# Reading a nanobody interface with bacterial acylphosphatase

The starting design is a 122-residue nanobody (VHH) that lays its three binding loops, CDR1 to CDR3, against a mostly helical face of a bacterial acylphosphatase. All structures and binding effects described here are computed, and none has been measured.

Target sequence: MIRYHIIVQGRVQGVGFRYFVQYTASLLNITGTATNLDNGDVEIFAQGDNEHVDAFLARVKRGNGFSRVIECKVEELPSLEKEKSFRIV

Starting design: EVQLVESGGGVVQPGGSLRLSCAASGFTFIPDVMYWYRQAAGIERELIASISWDGSTKYVDSVKGRFTISRDNSENTMYLQMNSLRAEDTGLYYCAAITVDFFSPDPVKSYWGQGTLVTVSS

Predicted starting complex, target first:
């Protein structure tokens, strides 16, 4: 079990990116949130099995064909005990 | 048909080096993440290193500074360079991959090779 704080920079707002992130999370059993920030970035918290969180981050970086991810800043955080879903906030 | 085939295992003295390869075939594009695992006798299989499609790597503490994972996307092959080998590195080494295909009825797939044996003995 690992938890990441991820800041995604690029053309990632207004292009369905957060829904793409949420769907990817559901497929990989990832819990957390995705939030549009005022500066145009997307903030993601993602928690799950180490292999699945790695696959989640790798896929998010690849994008959904309408988004353009330029950079991801990733920080590891302590896991939460009872997080059940991935939400767009 | 998708296959992962490991090679490069063998017998080596402590302090020696080996280079493992994992050839990936049948993938329509580069897997999202590829992994090296090892399994010593009587112990559960452990993840030791991973590499993403973009070259990002992770290692467990016991191999940091001694092992280097890399991949050649043009050949769809992953490597593990193992230096400063120790007796506790003895085991069966597996490569694995995860793919995500949104258009598949089973969109997340894991793939495993058969393993290659590494023996470090004095």

Numbering runs sequentially along each chain, not by an antibody scheme. In CDR1, Asp32 forms salt bridges with target Arg59 and Arg62. In CDR2, Trp53 lies against target Ala58, Lys61 and Arg62. In CDR3, Phe102, Pro107 and Val108 gather around target Leu27.

## Candidate 1

Problem: Binder Ser52 grazes target Ala58, while binder Trp53 hydrogen-bonds to that alanine's backbone and rests on target Ala58, Lys61 and Arg62. What follows from mutating serine 52 to asparagine and tryptophan 53 to serine?

Solution: Computed binding goes down sharply, and the starting design stays. No reliable bound arrangement emerges. Losing the broad indole ring is a plausible cause, but the mutations are not tested separately.

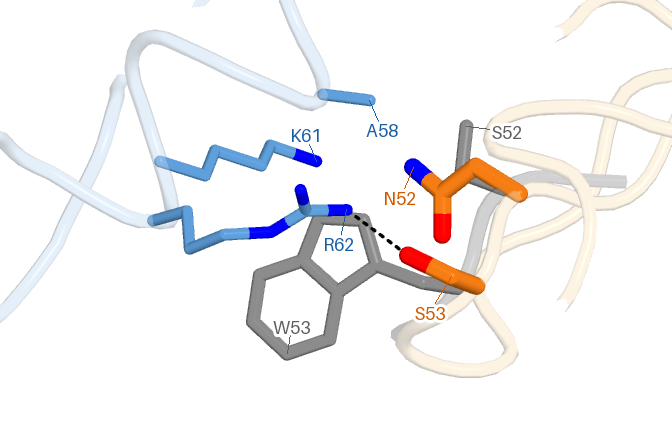
Serine 52 to asparagine and tryptophan 53 to serine, with old side chains gray, new ones orange, and target Ala58, Lys61 and Arg62 blue. These views use one predicted model apiece and draw its polar contacts as dashes; the discussion ignores those that don't recur across predictions.

## Candidate 2

Problem: What if the only mutation is tryptophan 53 to glutamine, replacing the binder's ring over target Ala58, Lys61 and Arg62?

Solution: The modelled interaction gets weaker, so the mutation is dropped. Gln53 hydrogen-bonds to target Arg62, which apparently cannot replace the ring's packing and backbone bond. Binder Ile30 also loses its backbone bond to target Arg62, and binder Ile98 leaves target Ala55.

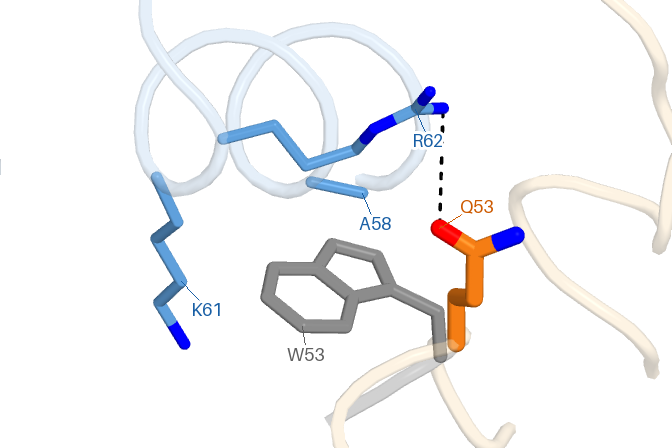
Tryptophan 53 to glutamine, beside target Ala58, Lys61 and Arg62.

## Candidate 3

Problem: Binder Ile98 sits against target Glu51 and Ala55. How does isoleucine 98 to glutamine fare?

Solution: It is predicted to be very harmful and is discarded. The nanobody can no longer be placed with confidence. A polar amide probably suits the nonpolar surface of target Ala55 poorly.

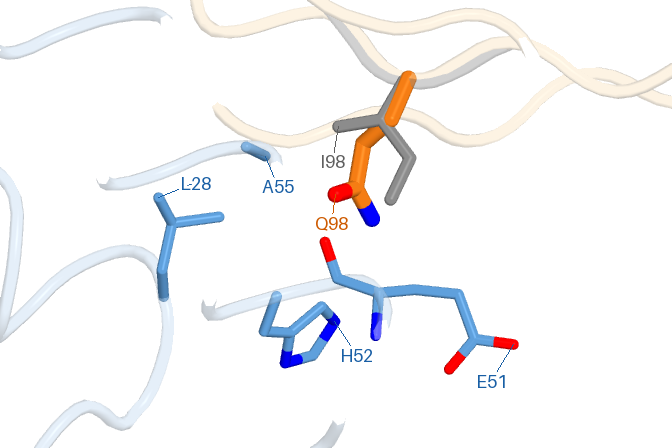
Isoleucine 98 to glutamine, among target Leu28, Glu51, His52 and Ala55.

## Candidate 4

Problem: Binder Ile30 hydrogen-bonds through its backbone to target Arg62, and binder Ile98 touches target Glu51 and Ala55. What do isoleucine 30 to valine and isoleucine 98 to leucine do together?

Solution: Computed binding goes up, making this the best design so far. Val30 keeps the backbone bond and Leu98 rests on target Ala55, though binder Tyr37 loses its hydrogen bond to target Glu51. Leucine's shape may fit better, but the contacts do not explain the gain.

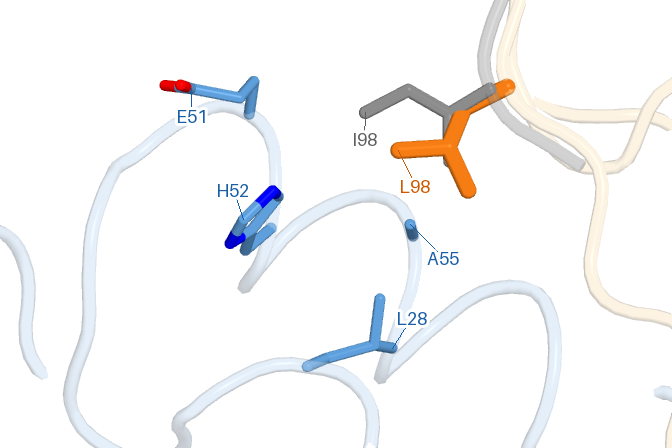
Isoleucine 98 to leucine, among target Leu28, Glu51, His52 and Ala55.

## Candidate 5

Problem: Binder Asp32 pairs with target Arg59 and Arg62, binder Asp54 pairs with target Lys61, and binder Pro107 touches target Leu27. What comes of aspartate 32 to glutamate, aspartate 54 to isoleucine and proline 107 to alanine?

Solution: The modelled interaction gets much weaker, with no dependable placement, and none of the mutations is kept. Lengthening one acid and removing another may disrupt pairing with the target's basic patch, although losing proline's rigidity could also matter.

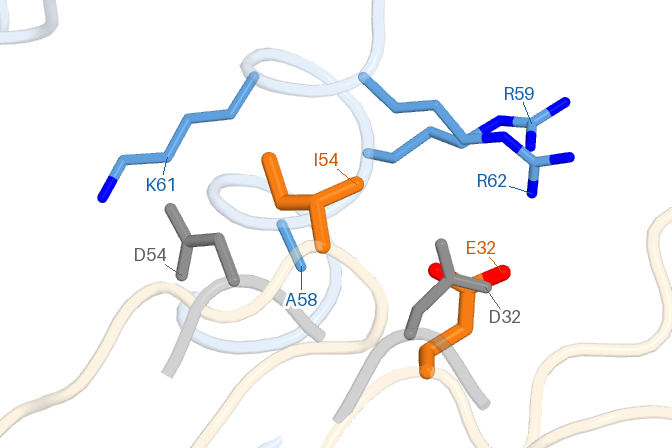
Aspartate 32 to glutamate and aspartate 54 to isoleucine, near target Ala58, Arg59, Lys61 and Arg62.

## Candidate 6

Problem: Binder Lys58 hydrogen-bonds to target Tyr4 and forms a salt bridge with target Asp54. What is the effect of lysine 58 to arginine?

Solution: The mutation is predicted to be helpful and joins Val30 and Leu98 in the best design so far. Arg58 gives up target Tyr4 but keeps the salt bridge and now packs against target Asp54. Binder Tyr37 regains its bond to target Glu51. Arginine's flat, charged end probably covers the aspartate better.

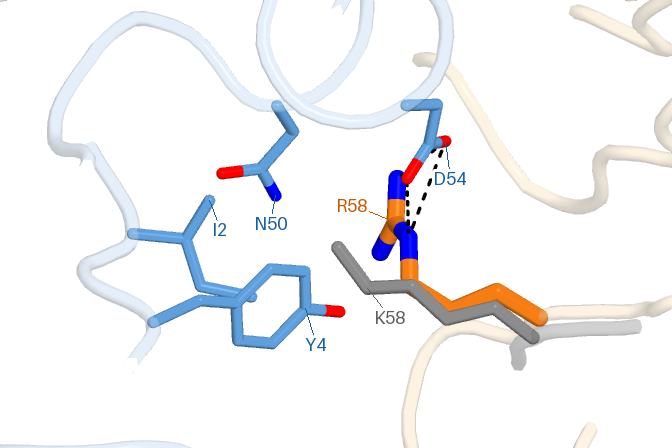
Lysine 58 to arginine, with target Ile2, Tyr4, Asn50 and Asp54.

## Candidate 7

Problem: Binder Val33 nestles against target Asp54 and Ala55. What happens with valine 33 to histidine?

Solution: Computed binding falls steeply, so valine stays. There is no trustworthy complex to inspect, but a larger, polar ring probably cannot fit so close to the target helix.

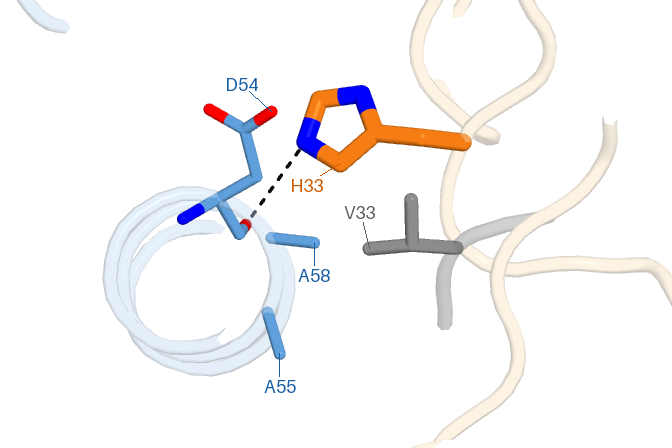
Valine 33 to histidine, facing target Asp54, Ala55 and Ala58.

## Candidate 8

Problem: Binder Pro31 only brushes target Arg62, as binder Ser52 does target Asp54 and Ala58. How do proline 31 to glutamine and serine 52 to tyrosine fare?

Solution: The pair is predicted to be very harmful and is set aside. Gln31 finds no lasting partner. Tyr52 hydrogen-bonds to target Asp54 and lies along target Asp54, Leu57, Ala58 and Lys61. Binder Val100 gains target Leu28, while binder Leu47 loses target Glu51. The added contacts do not explain the decline, which may reflect crowding by tyrosine or a looser loop without proline.

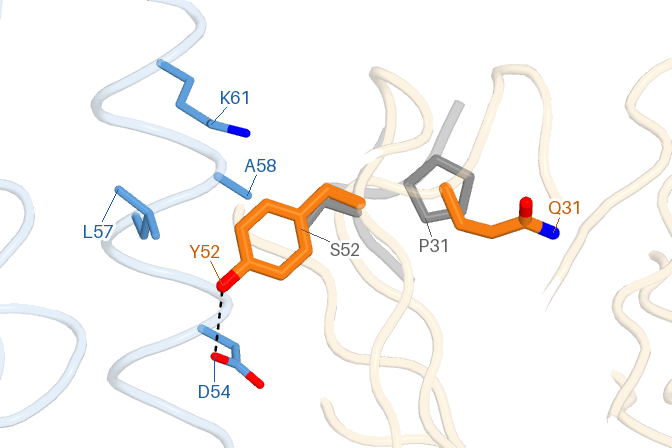
Serine 52 to tyrosine and proline 31 to glutamine, with target Asp54, Leu57, Ala58 and Lys61.

## Candidate 9

Problem: Binder Ser50 hydrogen-bonds to target Asp54, and binder Phe102 contacts target Phe20, Tyr23, Leu27 and Arg59. What results from serine 50 to arginine with phenylalanine 102 to tyrosine?

Solution: The modelled interaction gets weaker, and neither mutation is retained. Arg50 forms a salt bridge with target Asp54 and presses against it. Tyr102 keeps the ring's contacts and adds packing and a hydrogen bond with target Thr24. However, binder Val33 and Arg58 stop packing against target Asp54, and Arg58 bonds to target Tyr4. The arginines may be competing for one aspartate.

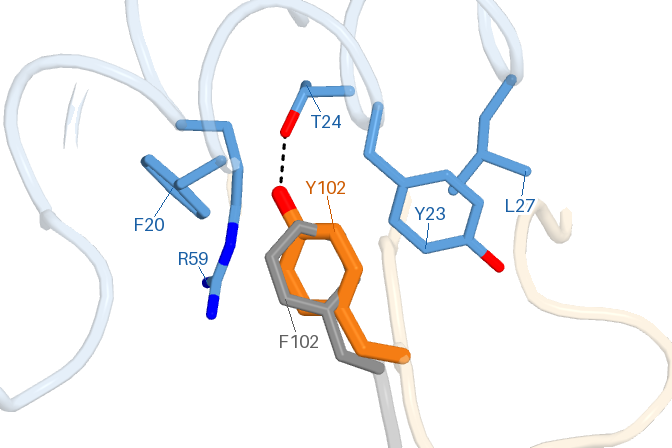
Phenylalanine 102 to tyrosine, among target Phe20, Tyr23, Thr24, Leu27 and Arg59.

## Candidate 10

Problem: What does phenylalanine 102 to glutamate do, replacing the binder's ring at target Phe20, Tyr23, Leu27 and Arg59?

Solution: It is predicted to be harmless but no real gain, so phenylalanine remains. Glu102 touches only target Tyr23. New packing of binder Asp32 against target Arg59, and of binder Val100 against target Leu28, may offset the lost contacts.

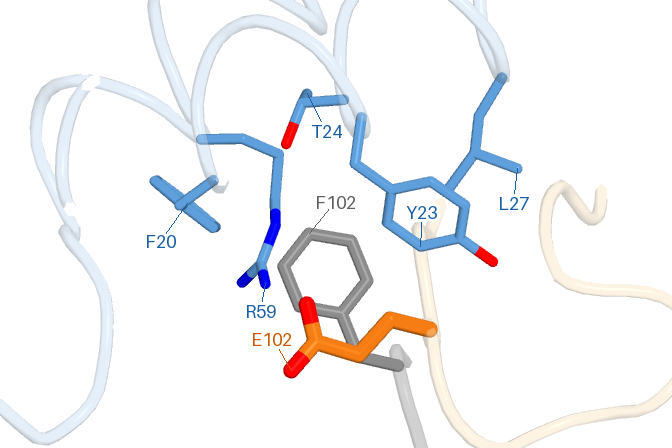
Phenylalanine 102 to glutamate, among target Phe20, Tyr23, Thr24, Leu27 and Arg59.

## Candidate 11

Problem: In the binder, Pro31 skims target Arg62, Ser50 bonds to target Asp54, and Leu98 meets target Ala55. What follows from proline 31 to asparagine, serine 50 to aspartate and leucine 98 to phenylalanine?

Solution: Computed binding goes far down, no convincing complex forms, and the set is dropped. Asp50 could repel target Asp54 and Phe98 could be too bulky, but no single cause is isolated.

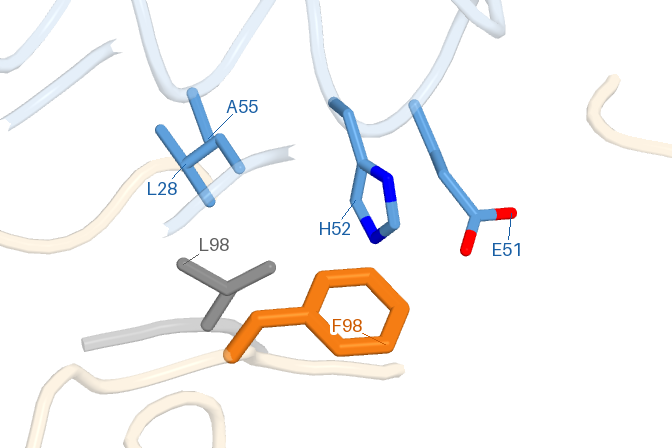
Leucine 98 to phenylalanine, overlaid on the earlier design's pose, with target Leu28, Glu51, His52 and Ala55.

## Candidate 12

Problem: Binder Asp54 forms a salt bridge with target Lys61. How does aspartate 54 to glutamine affect the design?

Solution: The mutation is predicted to be harmful, and aspartate stays. Neutral Gln54 bonds to the backbone of target Ala58 instead. Binder Trp53 loses its bond and packing with that alanine, and binder Val30 loses its bond to target Arg62. The cost probably combines the missing charge with displaced neighbours.

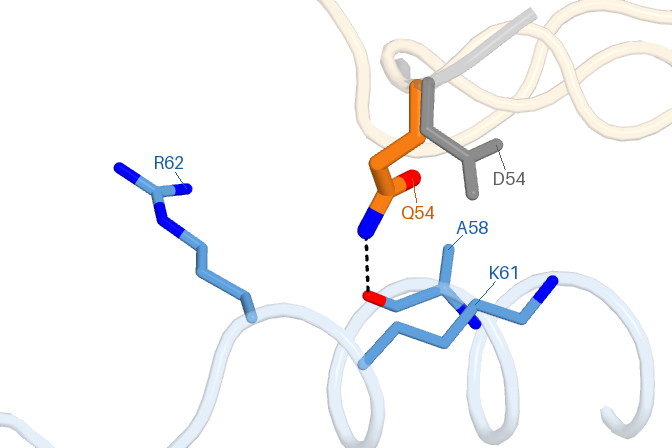
Aspartate 54 to glutamine, near target Ala58, Lys61 and Arg62.

## Candidate 13

Problem: Binder Tyr35 leans on target Glu51 and bonds to its backbone, while binder Arg58 packs and pairs with target Asp54. What do tyrosine 35 to histidine and arginine 58 to glycine bring?

Solution: A much weaker modelled interaction rules the pair out. His35 still touches target Glu51 and bonds to target Asp54, but Gly58 makes no stable contact. Binder Val33 and Leu47 lose packing, although binder Val100 gains target Leu28. Losing the salt bridge likely contributes, and losing tyrosine's bond may too.

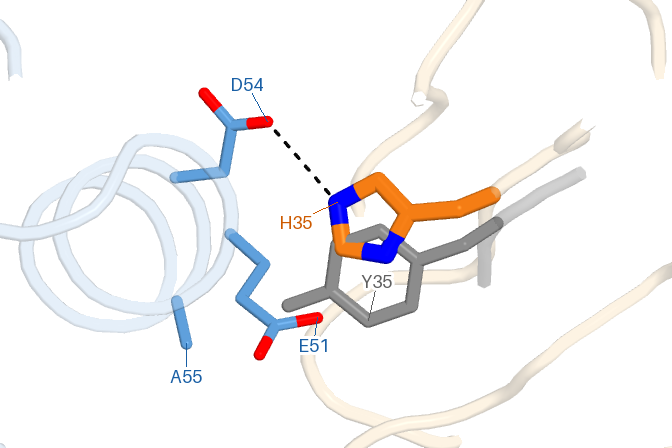
Tyrosine 35 to histidine, beside target Glu51, Asp54 and Ala55.

## Candidate 14

Problem: In the binder, Val30 bonds through its backbone to target Arg62, Val100 hardly reaches target Arg59, and Ser110 has no regular target partner. What is the effect of valine 30 to isoleucine, valine 100 to isoleucine and serine 110 to threonine?

Solution: The modelled interaction gets stronger, and all three enter the best design so far. Ile100 lies against target Arg59 and hydrogen-bonds to it through its own backbone. Contacts at binder positions 30 and 110 are unchanged. The closer fit at target Arg59 is a plausible explanation, though no mutation is tested alone.

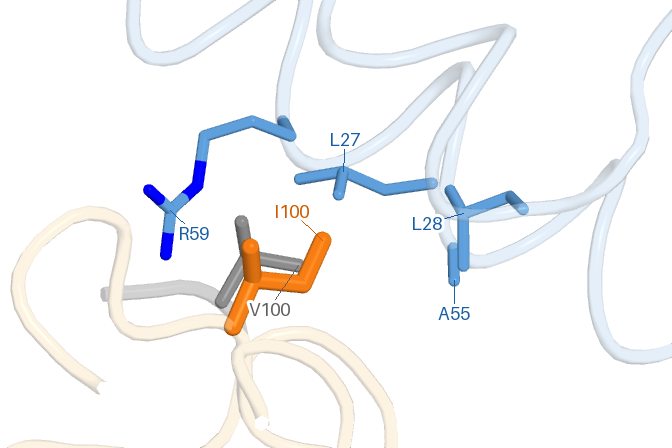
Valine 100 to isoleucine, with target Leu27, Leu28, Ala55 and Arg59.

## Candidate 15

Problem: Binder Val108 rests on target Leu27 and Leu28. What happens with valine 108 to tryptophan?

Solution: Computed binding drops a long way, so valine is kept. Trp108 bonds to the backbone of target Leu27 and lies against target Leu28 and His52. These contacts do not explain so large a loss, but the bulky ring may strain the loop's fit.

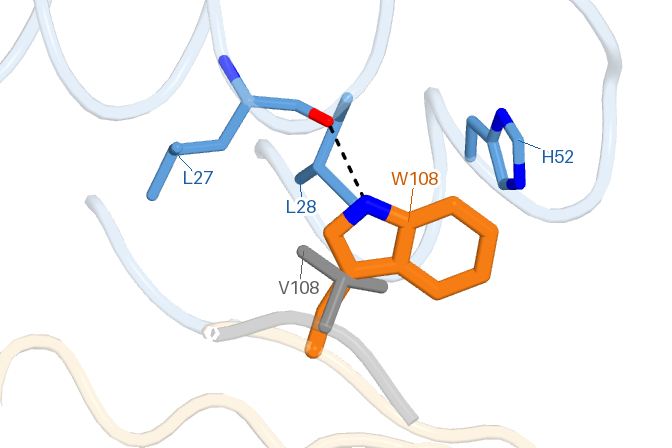
Valine 108 to tryptophan, beside target Leu27, Leu28 and His52.

## Candidate 16

Problem: Binder Asp54 still pairs with target Lys61. How does aspartate 54 to glutamine fare now that the binder carries Ile30, Ile100 and Thr110?

Solution: Computed binding again goes down, and the mutation is left out. Gln54 bonds to the backbone of target Ala58, binder Trp53 loses its hold there, and binder Ile30 loses its bond to target Arg62. Binder Ile100 gains target Leu28. The repeat suggests that the salt bridge helps keep nearby contacts aligned.

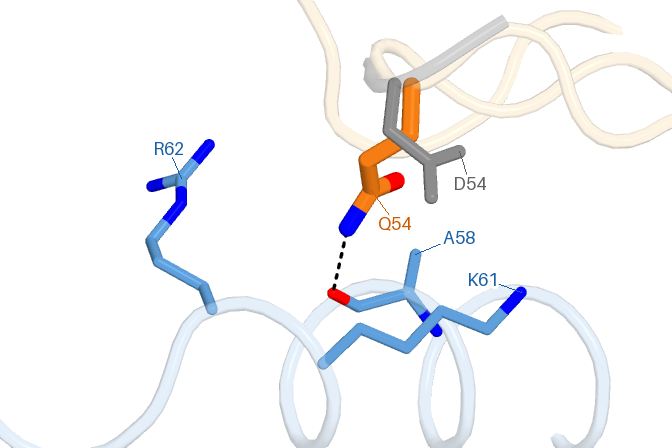
Aspartate 54 to glutamine, with target Ala58, Lys61 and Arg62.

## Candidate 17

Problem: In the binder, Trp53 covers target Ala58, Lys61 and Arg62, Arg58 pairs with target Asp54, and Pro107 touches target Leu27. What comes of tryptophan 53 to phenylalanine, arginine 58 to lysine and proline 107 to glycine?

Solution: The combination is predicted to be very harmful and is not adopted. Phe53 retains only target Arg62, and Gly107 scarcely meets target Leu27. Lys58 packs and pairs with target Asp54 and bonds to target Tyr4. Binder Ile100 gains packing, while binder Val33, Leu47 and Phe102 lose some. A smaller ring and a floppier loop may add to the cost of undoing candidate 6.

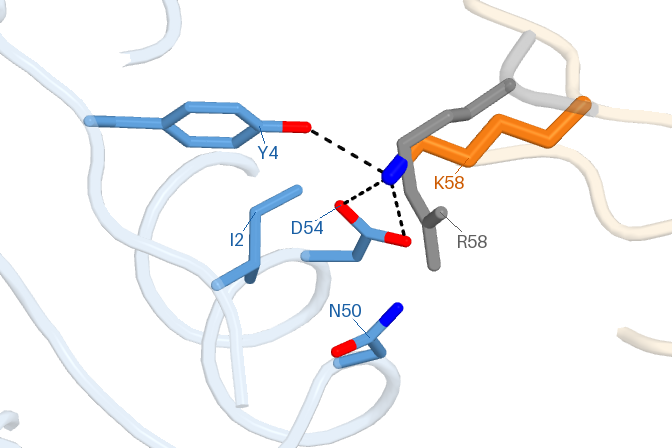
Arginine 58 to lysine, with target Ile2, Tyr4, Asn50 and Asp54.

## The final design and what the target wants

Candidate 14 is the overall best, with far stronger predicted binding than the start. It carries lysine 58 to arginine, isoleucine 98 to leucine, valine 100 to isoleucine and serine 110 to threonine, with position 30 back at isoleucine.

Final design: EVQLVESGGGVVQPGGSLRLSCAASGFTFIPDVMYWYRQAAGIERELIASISWDGSTRYVDSVKGRFTISRDNSENTMYLQMNSLRAEDTGLYYCAALTIDFFSPDPVKTYWGQGTLVTVSS

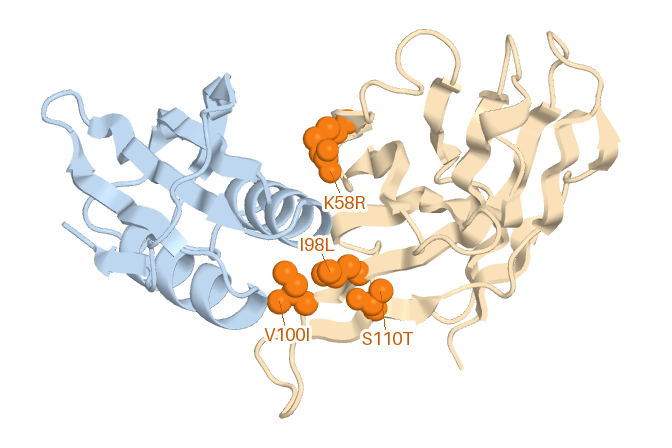
The whole final complex, with the target pale blue, the binder pale orange and side chains that differ from the start as orange spheres.

The predictions favor matched charges: binder aspartates at 32 and 54 facing target Arg59, Lys61 and Arg62, and a binder arginine at 58 facing target Asp54. Single mutations support the choices at binder positions 54 and 58, whereas the case for Asp32 rests mainly on its contacts. They also favor binder Trp53, which combines broad packing with a bond to the backbone of target Ala58, and, less certainly, binder Tyr35 against target Glu51.

The favored nonpolar side chains are modest in size: binder Val33 and Leu98 at target Ala55, binder Ile100 along target Arg59, and binder Val108 on target Leu27 and Leu28. Binder position 102 looks tolerant despite its extensive contacts.

On the binder, the predictions argue against large rings at 33 and 108, a polar amide at 98 and loss of charge at 54. With evidence only from combined mutations, they also lean toward keeping small serines at 50 and 52 and prolines at 31 and 107. Overall, they favor subtle changes in shape that preserve neighbouring contacts over bulky additions that merely make new ones.